The binder covered a patch of β-strands and adjoining loops on Ena/VASP-like protein, where exposed aromatic rings lay among polar and positively charged side chains. All structures and binding effects described here came from computational prediction, and none was measured in a laboratory.

Target sequence: IEQSICQARASVMVYDDASKKWVPIKPGQQGFSRINIYHNTANNTFRVVGVKLQDQQVVINYSIVKGLKYNQATPTFHQWRDARQVYGLNFASKEEATTFSNAMMFALNVLSSPDSGGNIFMKCEVNASYYSNSHL

Starting binder, a helical minibinder of 86 residues: MSEEEKFIQENIKTAEGMIKVVELLGKKEGKSKEEVEKIKELLKKAGKNEKLMEEVKIHFGVYLMFEEFDFKEFAEKLEELLEEYQ

Here is the predicted structure of the unmutated complex.
């Protein structure tokens, strides 16, 4: 009942706060994954699932939550955070990055719509610290 | 999206834009002129190298995601990156 709304190749990274470096999300697993955004149309939820091209292991399975801040740092490197980690996707091409970001924006727009999907309450890490709107 | 967030998003694509963002954040967080100018100088140097700037962007984004922008740590990261990309 889940439908993929995009596919893109990217290396899945997390920001290691101790070393201040982007590292592979799975230690020792450098290389590209096929990243899908799956839409569960029954409950209007979305998740990012990445499967490593070389060995088909799942390296990321992330539920997209309302209000997620998605930063397109470069045309080929996009990032977001939750309370636990900062995630990065280093895309194989600008075209794939754009395809993925359009699907992410679609998902976030659906999640921000009142009452359309019934998934207004997700228990998730989103309620932790992330970039705040500061006033002067 | 707040006006501050829009300004930041519009300006994180170039070294010149990042300098504007750093000036804004420095004023907001009460940073000294020396702290702000140090980062501006480092960003001007980084802006001369396109590959380096791509790396700078993915780190700058991380620092923006925290409640306060750590000027000292980001300056140290920029110095490290500049040395690496000599």
């Amino acid at each position: 009942i889940e439908q993929s709304i995009c596919q893109a190749r990217a290396s899945v990274m997390v920001y290691d706060d101790a070393s201040k470096k982007w590292v592979p999300i799975k230690p020792g697993q450098q290389g590209f994954s096929r990243i899908n955004i799956y839409h569960n149309t029954a409950n209007n939820t979305f998740r990012v699932v990445g499967v490593k091209l070389q060995d088909q292991q799942v390296v990321i399975n992330y539920s997209i939550v309302k209000g997620l801040k998605y930063n397109q740092a470069t045309p080929t490197f996009h990032q977001w955070r939750d309370a636990r980690q900062v995630y990065g996707l280093n895309f194989a091409s600008k075209e794939e990055a754009t395809t993925f970001s359009n699907a992410m924006m679609f998902a976030l727009n659906v999640l921000s719509s009142p009452d359309s999907g019934g998934n207004i309450f997700m228990k998730c890490e989103v309620n932790a610290s992330y970039y705040s709107n500061s006033h002067l | 999206m707040s006006e501050e967030e829009k300004f930041i998003q519009e300006n994180i694509k170039t070294a010149e834009g990042m300098i504007k963002v750093v000036e804004l954040l420095g004023k907001k967080e009460g940073k000294s002129k020396e702290e702000v100018e140090k980062i501006k100088e480092l960003l001007k140097k980084a802006g001369k190298n396109e590959k380096l700037m791509e790396e700078v962007k993915i780190h700058f984004g991380v620092y923006l995601m925290f409640e306060e922008f750590d000027f000292k740590e980001f300056a140290e990261k920029l110095e490290e990156l500049l040395e690496e990309y000599q």

Binder helix 4 lay across the target's strands: K57 rested against T74, I58 against W22 and F77, H59 against Y15, V62 against Y15, W22 and V86, and M65 against N71, Q79, W80 and R81. The binder's loop residue F66 also met R81. From helix 5, E73 and K77 engaged target K20, while E5 in helix 1 formed a salt bridge with target K69.

Each variant carried one or two swaps and was compared with the incumbent, the best design up to that point.

## Variant 1: I58->P

The swap I58->P, in helix 4, was predicted to diminish binding sharply. The isoleucine had nestled against target W22 and F77, while its backbone hydrogen-bonded to W22 and Q79. With proline, no reliable binding pose emerged. Proline lacks an amide hydrogen and tends to kink helices, so it probably disturbed both the backbone geometry and the hydrophobic fit. The starting design remained the incumbent.

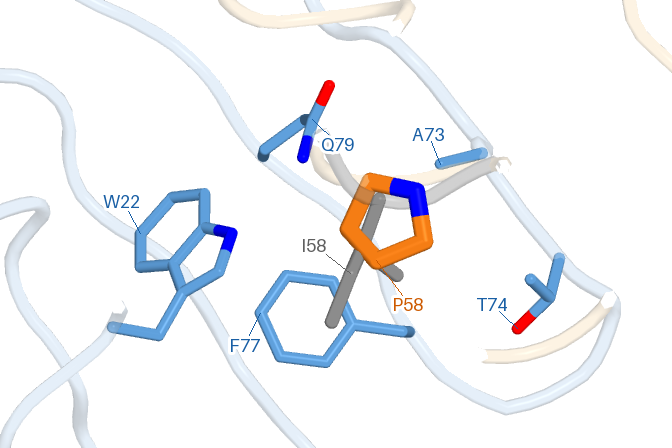
I58->P overlaid on the earlier pose near target W22, F77 and Q79, with the old side chain gray, the new one orange and target residues blue. Dashes in these pictures mark polar contacts in a single prediction; the description keeps to bonds found in a majority of the models.

## Variant 2: V62->I

With V62->I, also in helix 4, the binder was predicted to bind far more weakly. Valine had sat among target Y15, W22 and V86, and the variant could not be placed with confidence. Isoleucine is similarly hydrophobic and only one carbon larger, which suggested a pocket with little tolerance for a change of size. Valine stayed.

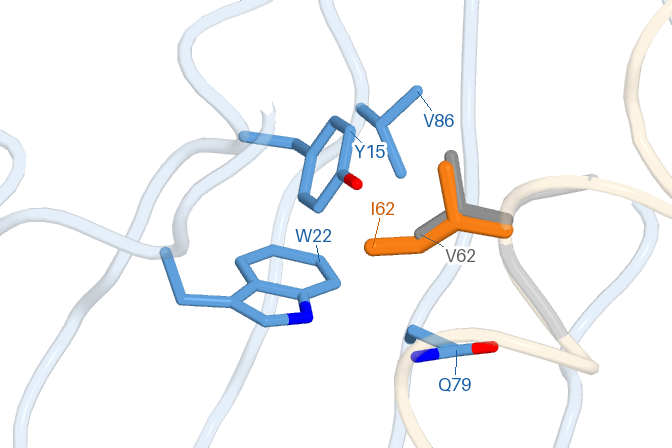
V62->I overlaid on the earlier pose, with target Y15, W22, Q79 and V86.

## Variant 3: E4->S

E4->S, in helix 1, was expected to leave affinity about the same. Neither glutamate nor serine kept a steady contact with the target, so the lost charge had no obvious partner to miss. The binder shifted its pose, but the swap was not retained.

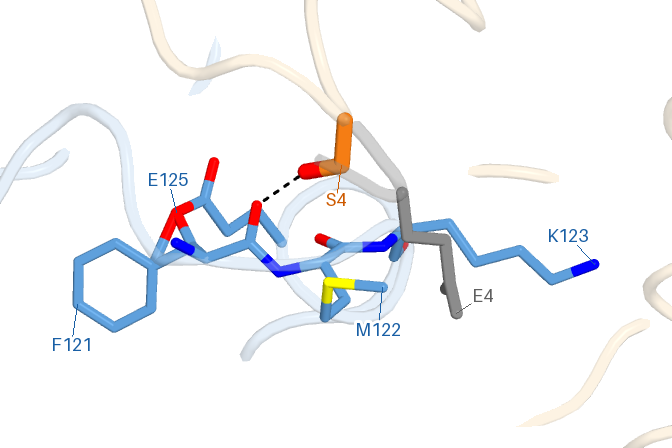
E4->S with the old binder overlaid on the new pose, near target F121, M122, K123 and E125.

## Variant 4: E4->D and E73->V

Pairing E4->D in helix 1 with E73->V in helix 5 was expected to reduce affinity, and the variant's placement was uncertain. E4 had no lasting target contact, whereas E73 had lain along target K20 and formed a salt bridge with it. Valine cannot pair with a charge, making that swap the likelier cause, although the two were not tested separately. Both were dropped.

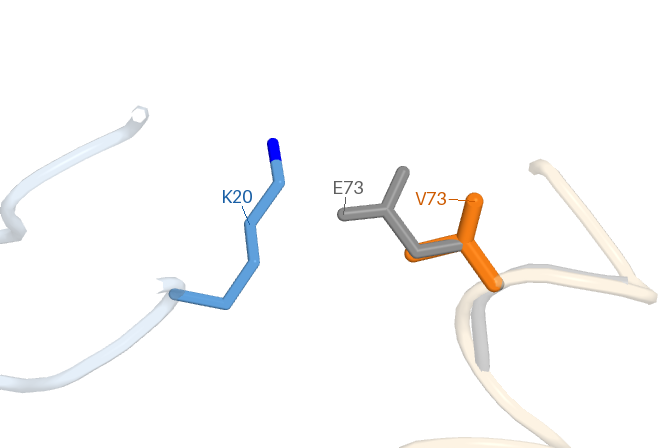
E73->V overlaid on the earlier pose beside target K20.

## Variant 5: I12->Q and E73->D

Together, I12->Q in helix 1 and E73->D in helix 5 were predicted to boost binding. Isoleucine had only grazed target N71, but glutamine's amide formed a hydrogen bond with it, a natural match between two polar side chains. The shorter aspartate gave up glutamate's packing against target K20 while preserving the salt bridge. The pose also moved, and neither swap could be credited alone. This variant became the incumbent.

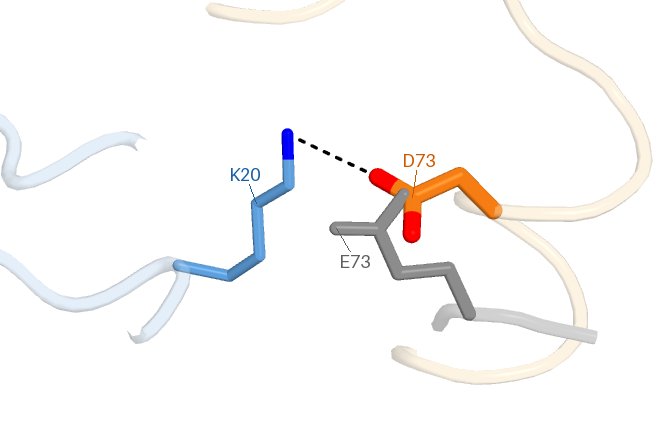
E73->D beside target K20.

## Variant 6: D73->N

A steep loss of affinity was expected from D73->N. Aspartate had formed the salt bridge from helix 5 to target K20, and asparagine left the binder without a dependable pose. Because the two side chains are nearly the same size and shape, the negative charge was probably what mattered. D73 was kept.

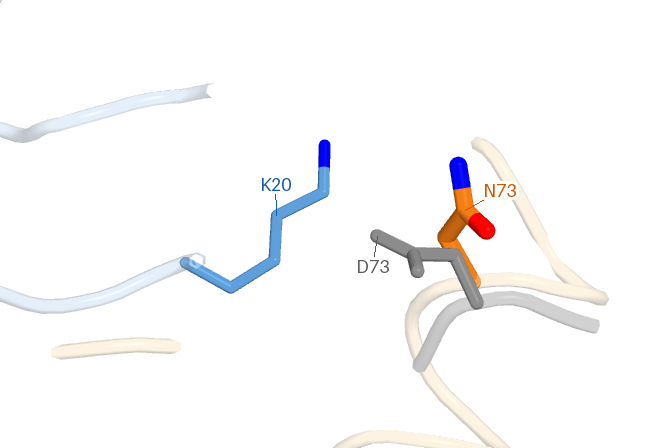
D73->N beside target K20.

## Variant 7: Y63->F

The Y63->F variant was predicted to bind about as tightly as the incumbent. This helix 4 tyrosine had brushed target Y15 and K20, while phenylalanine settled against K20. The hydroxyl group appeared dispensable, but the closer contact brought no clear benefit, and the incumbent stood.

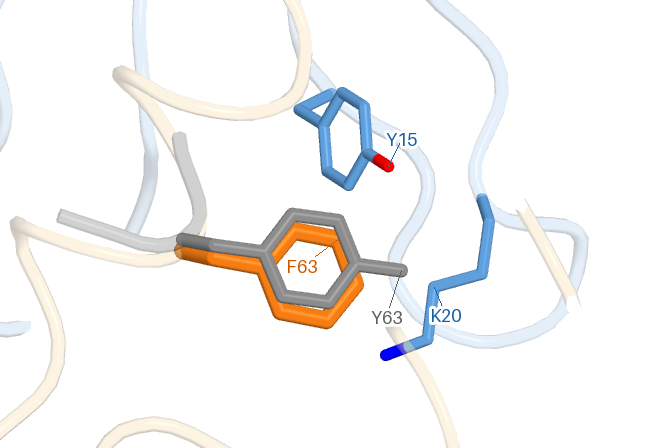
Y63->F with target Y15 and K20.

## Variant 8: K28->P and V62->A

Combining K28->P in helix 2 with V62->A in helix 4 was predicted to diminish binding greatly. K28 had made no steady target contact, while V62 had filled the space between target Y15, W22 and V86. No trustworthy pose was found. Proline could have distorted helix 2, and alanine could have left the pocket underfilled, but this variant could not distinguish the two. Neither swap was carried forward.

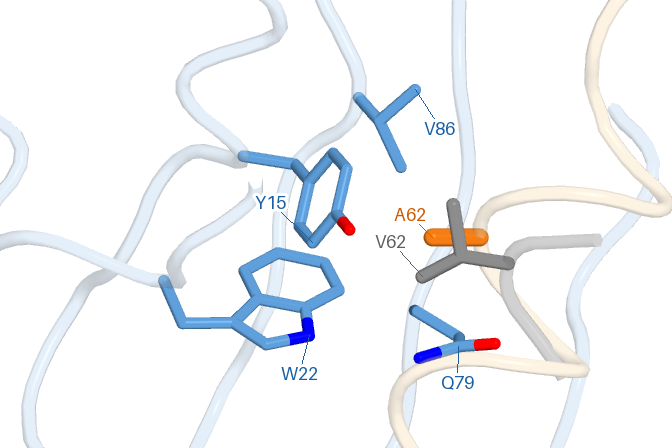
V62->A with target Y15, W22, Q79 and V86.

## Variant 9: D73->Y

With D73->Y in helix 5, the binder was predicted to bind more weakly. The salt bridge to target K20 disappeared. In a shifted pose, tyrosine leaned against K20 and hydrogen-bonded both to it and to the backbone of target D17. These contacts may explain why tyrosine fared less poorly than asparagine, yet they apparently could not replace the charge pair. Aspartate remained.

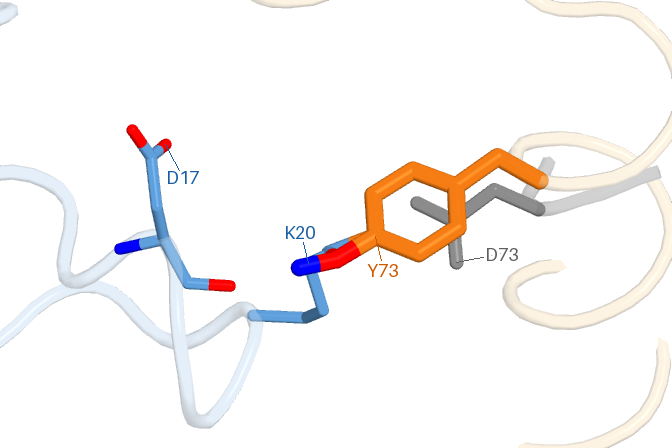
D73->Y with target D17 and K20.

## Variant 10: M65->H

M65->H, in helix 4, was expected to reduce affinity severely. Methionine had stretched across target Q79, W80 and R81, with a backbone hydrogen bond to R81. The histidine variant had no convincing pose. A rigid, polar ring probably could not follow this surface as the flexible, nonpolar methionine had, and the swap was discarded.

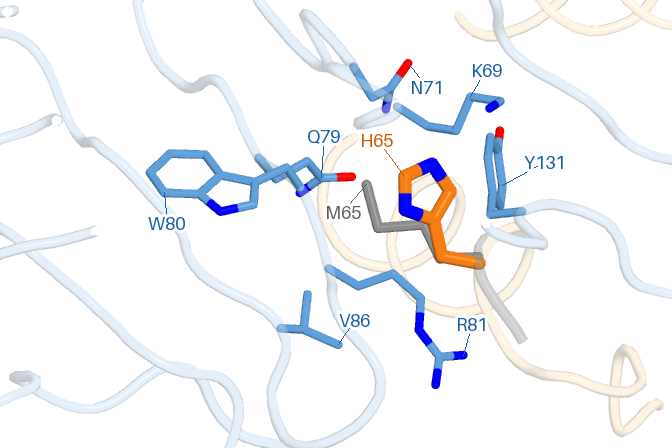
M65->H overlaid on the earlier pose near target N71, Q79, W80 and R81.

## Variant 11: E29->Q and G61->R

The variant carrying E29->Q in helix 2 and G61->R in helix 4 was predicted to bind much more weakly, and its position on the target was left in doubt. E29 had no consistent target contact, while G61 had lightly touched target N71 and Q79. Glycine lets a helix approach a surface closely, so a bulky arginine may have blocked that approach, though its effect was not isolated. The incumbent was unchanged.

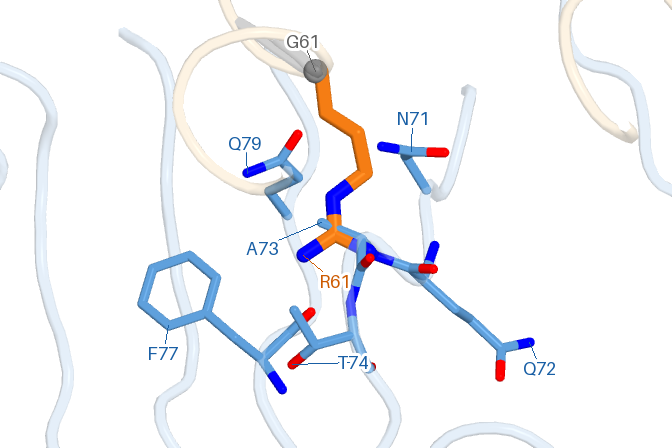
G61->R overlaid on the earlier pose near target N71, A73, F77 and Q79.

## Variant 12: V21->I

V21->I, in helix 2, was expected to enhance affinity. Neither residue made steady contact with the target, so the contacts did not explain the gain. The extra carbon might have improved packing within the binder, but that remained conjecture. The variant became the incumbent, adding I21 to Q12 and D73.

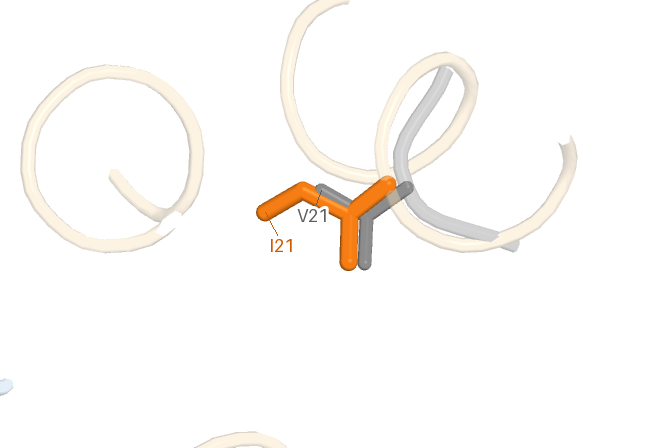
V21->I, with no target residue close enough to be drawn.

## Variant 13: I58->L and V62->S

A large drop in binding was predicted for I58->L with V62->S, both in helix 4. The original pair had flanked target W22, with I58 also reaching F77 and V62 reaching Y15 and V86. The variant could not be docked reliably. Leucine moves the side chain's branch point, and serine puts a small polar group in a hydrophobic pocket. Either could have spoiled the fit, and both were rejected.

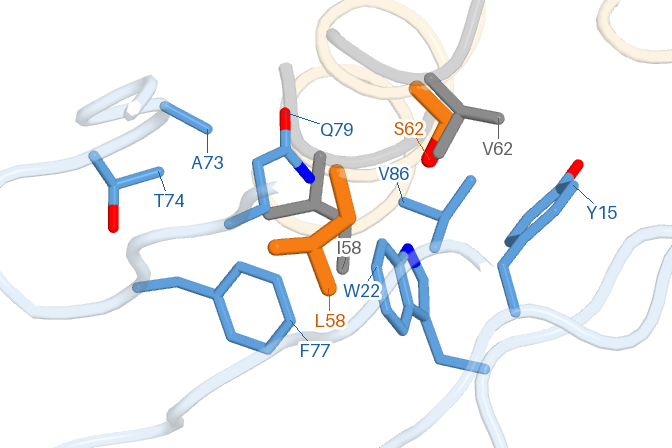
I58->L and V62->S with target Y15, W22, F77, Q79 and V86.

## Variant 14: H59->W

H59->W, in helix 4, was predicted to diminish binding markedly. Histidine had rested against target Y15, whereas tryptophan yielded no credible pose. Its larger double ring may have crowded the space beside Y15, even at a site rich in aromatic residues. Histidine stayed.

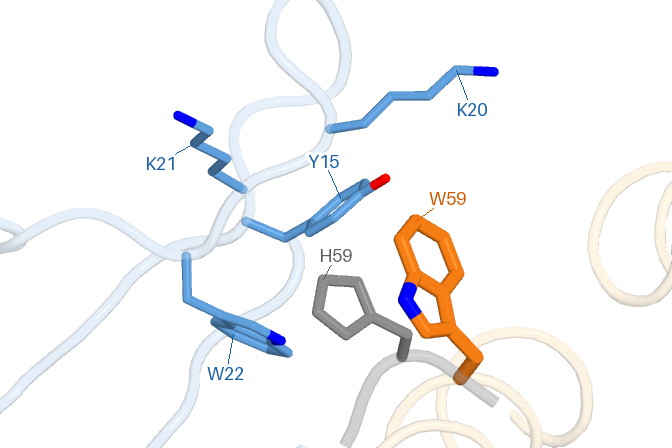
H59->W with target Y15, K20, K21 and W22.

## Variant 15: F66->K

With F66->K, in the loop after helix 4, the binder was predicted to bind more tightly. Phenylalanine had lain against target R81 and V86, while lysine only skimmed R81. Reduced contact and a positive charge near an arginine offered no ready explanation for the gain. Lysine may simply have suited the binder's loop better. This variant took over as the incumbent.

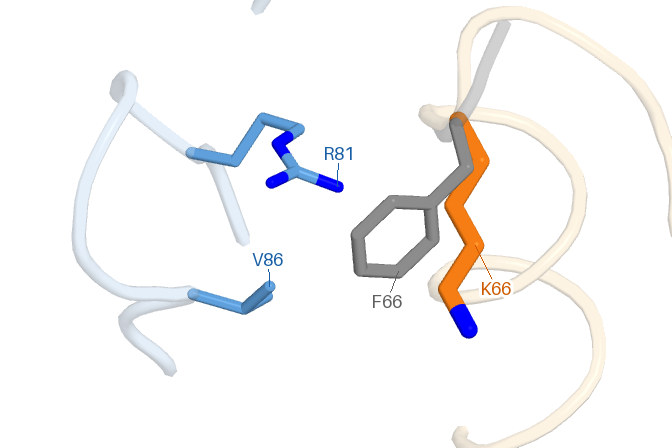
F66->K with target R81 and V86.

## Variant 16: E5->M

Little change in affinity was expected from E5->M in helix 1. The salt bridge to target K69 was lost, methionine found no steady contact, and the pose shifted. Unlike the charge pair at K20, this one appeared to contribute little, or the new pose made up for it. E5 was retained.

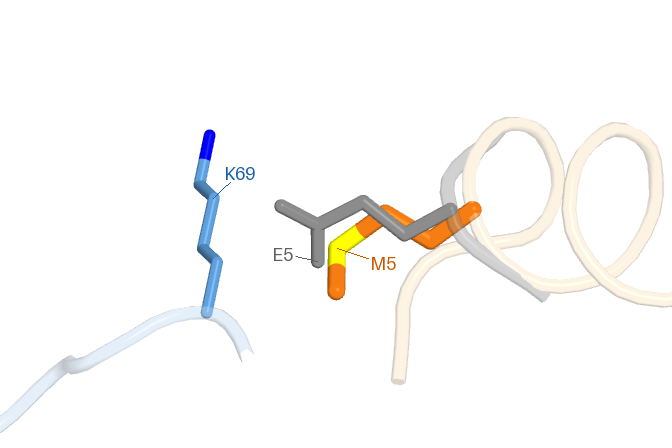
E5->M beside target K69.

## Variant 17: V62->A

On its own, V62->A in helix 4 was expected to reduce affinity greatly. Alanine still touched target Y15 and W22 but no longer reached V86, and a new contact between binder M65 and target N71 did not compensate. The swap could therefore have accounted for the earlier loss alongside K28->P. Since larger isoleucine had also fared poorly, the pocket seemed closely matched to valine, which stayed.

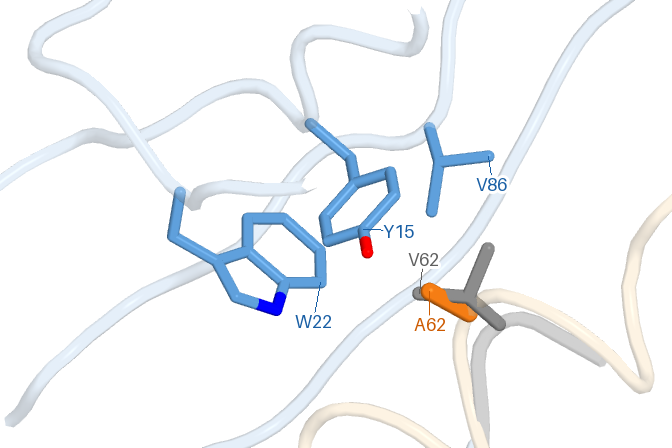
V62->A with target Y15, W22 and V86.

## The final design

The best design overall was variant 15, which carried I12->Q, V21->I, F66->K and E73->D. It was predicted to bind far more tightly than the starting binder, and its interface was modelled with confidence.

Final sequence: MSEEEKFIQENQKTAEGMIKIVELLGKKEGKSKEEVEKIKELLKKAGKNEKLMEEVKIHFGVYLMKEEFDFKDFAEKLEELLEEYQ

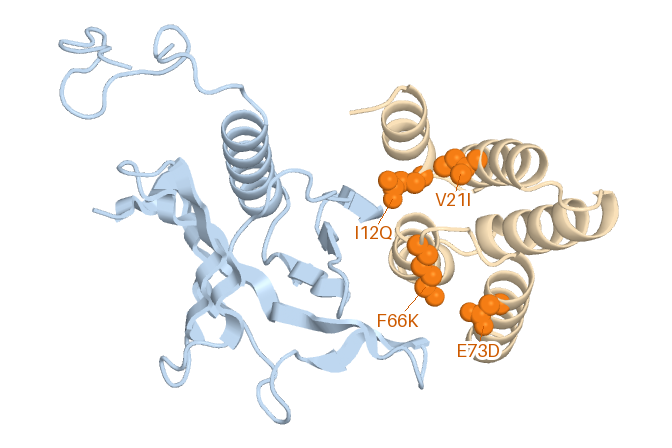
The whole final complex, with the target pale blue, the binder pale orange and side chains that differ from the start shown as orange spheres.

## What the target wanted

The predictions favored a closely fitted helix 4 over the target's aromatic patch. That meant a branched hydrophobic isoleucine at binder position 58 against W22 and F77, a compact histidine at 59 stacking against and hydrogen-bonding to Y15, a valine at 62 among Y15, W22 and V86, and a flexible methionine at 65 across Q79, W80 and R81. Glycine at 61 probably preserved a close approach.

Around this core, they favored a negative charge at binder position 73 facing target K20. Glutamine at 12 supplied a hydrogen bond to N71, although its benefit was seen only together with D73. Binder K57 and K77 kept their contacts with T74 and K20 but were never varied. Isoleucine at 21 and lysine at 66 were favored for reasons the contacts left open, and positions 4, 5 and 63 tolerated the single swaps tried.

The predictions argued against proline in the binding helix, any resizing of V62, a bulkier ring at 59, a rigid polar ring at 65 and an uncharged residue at 73.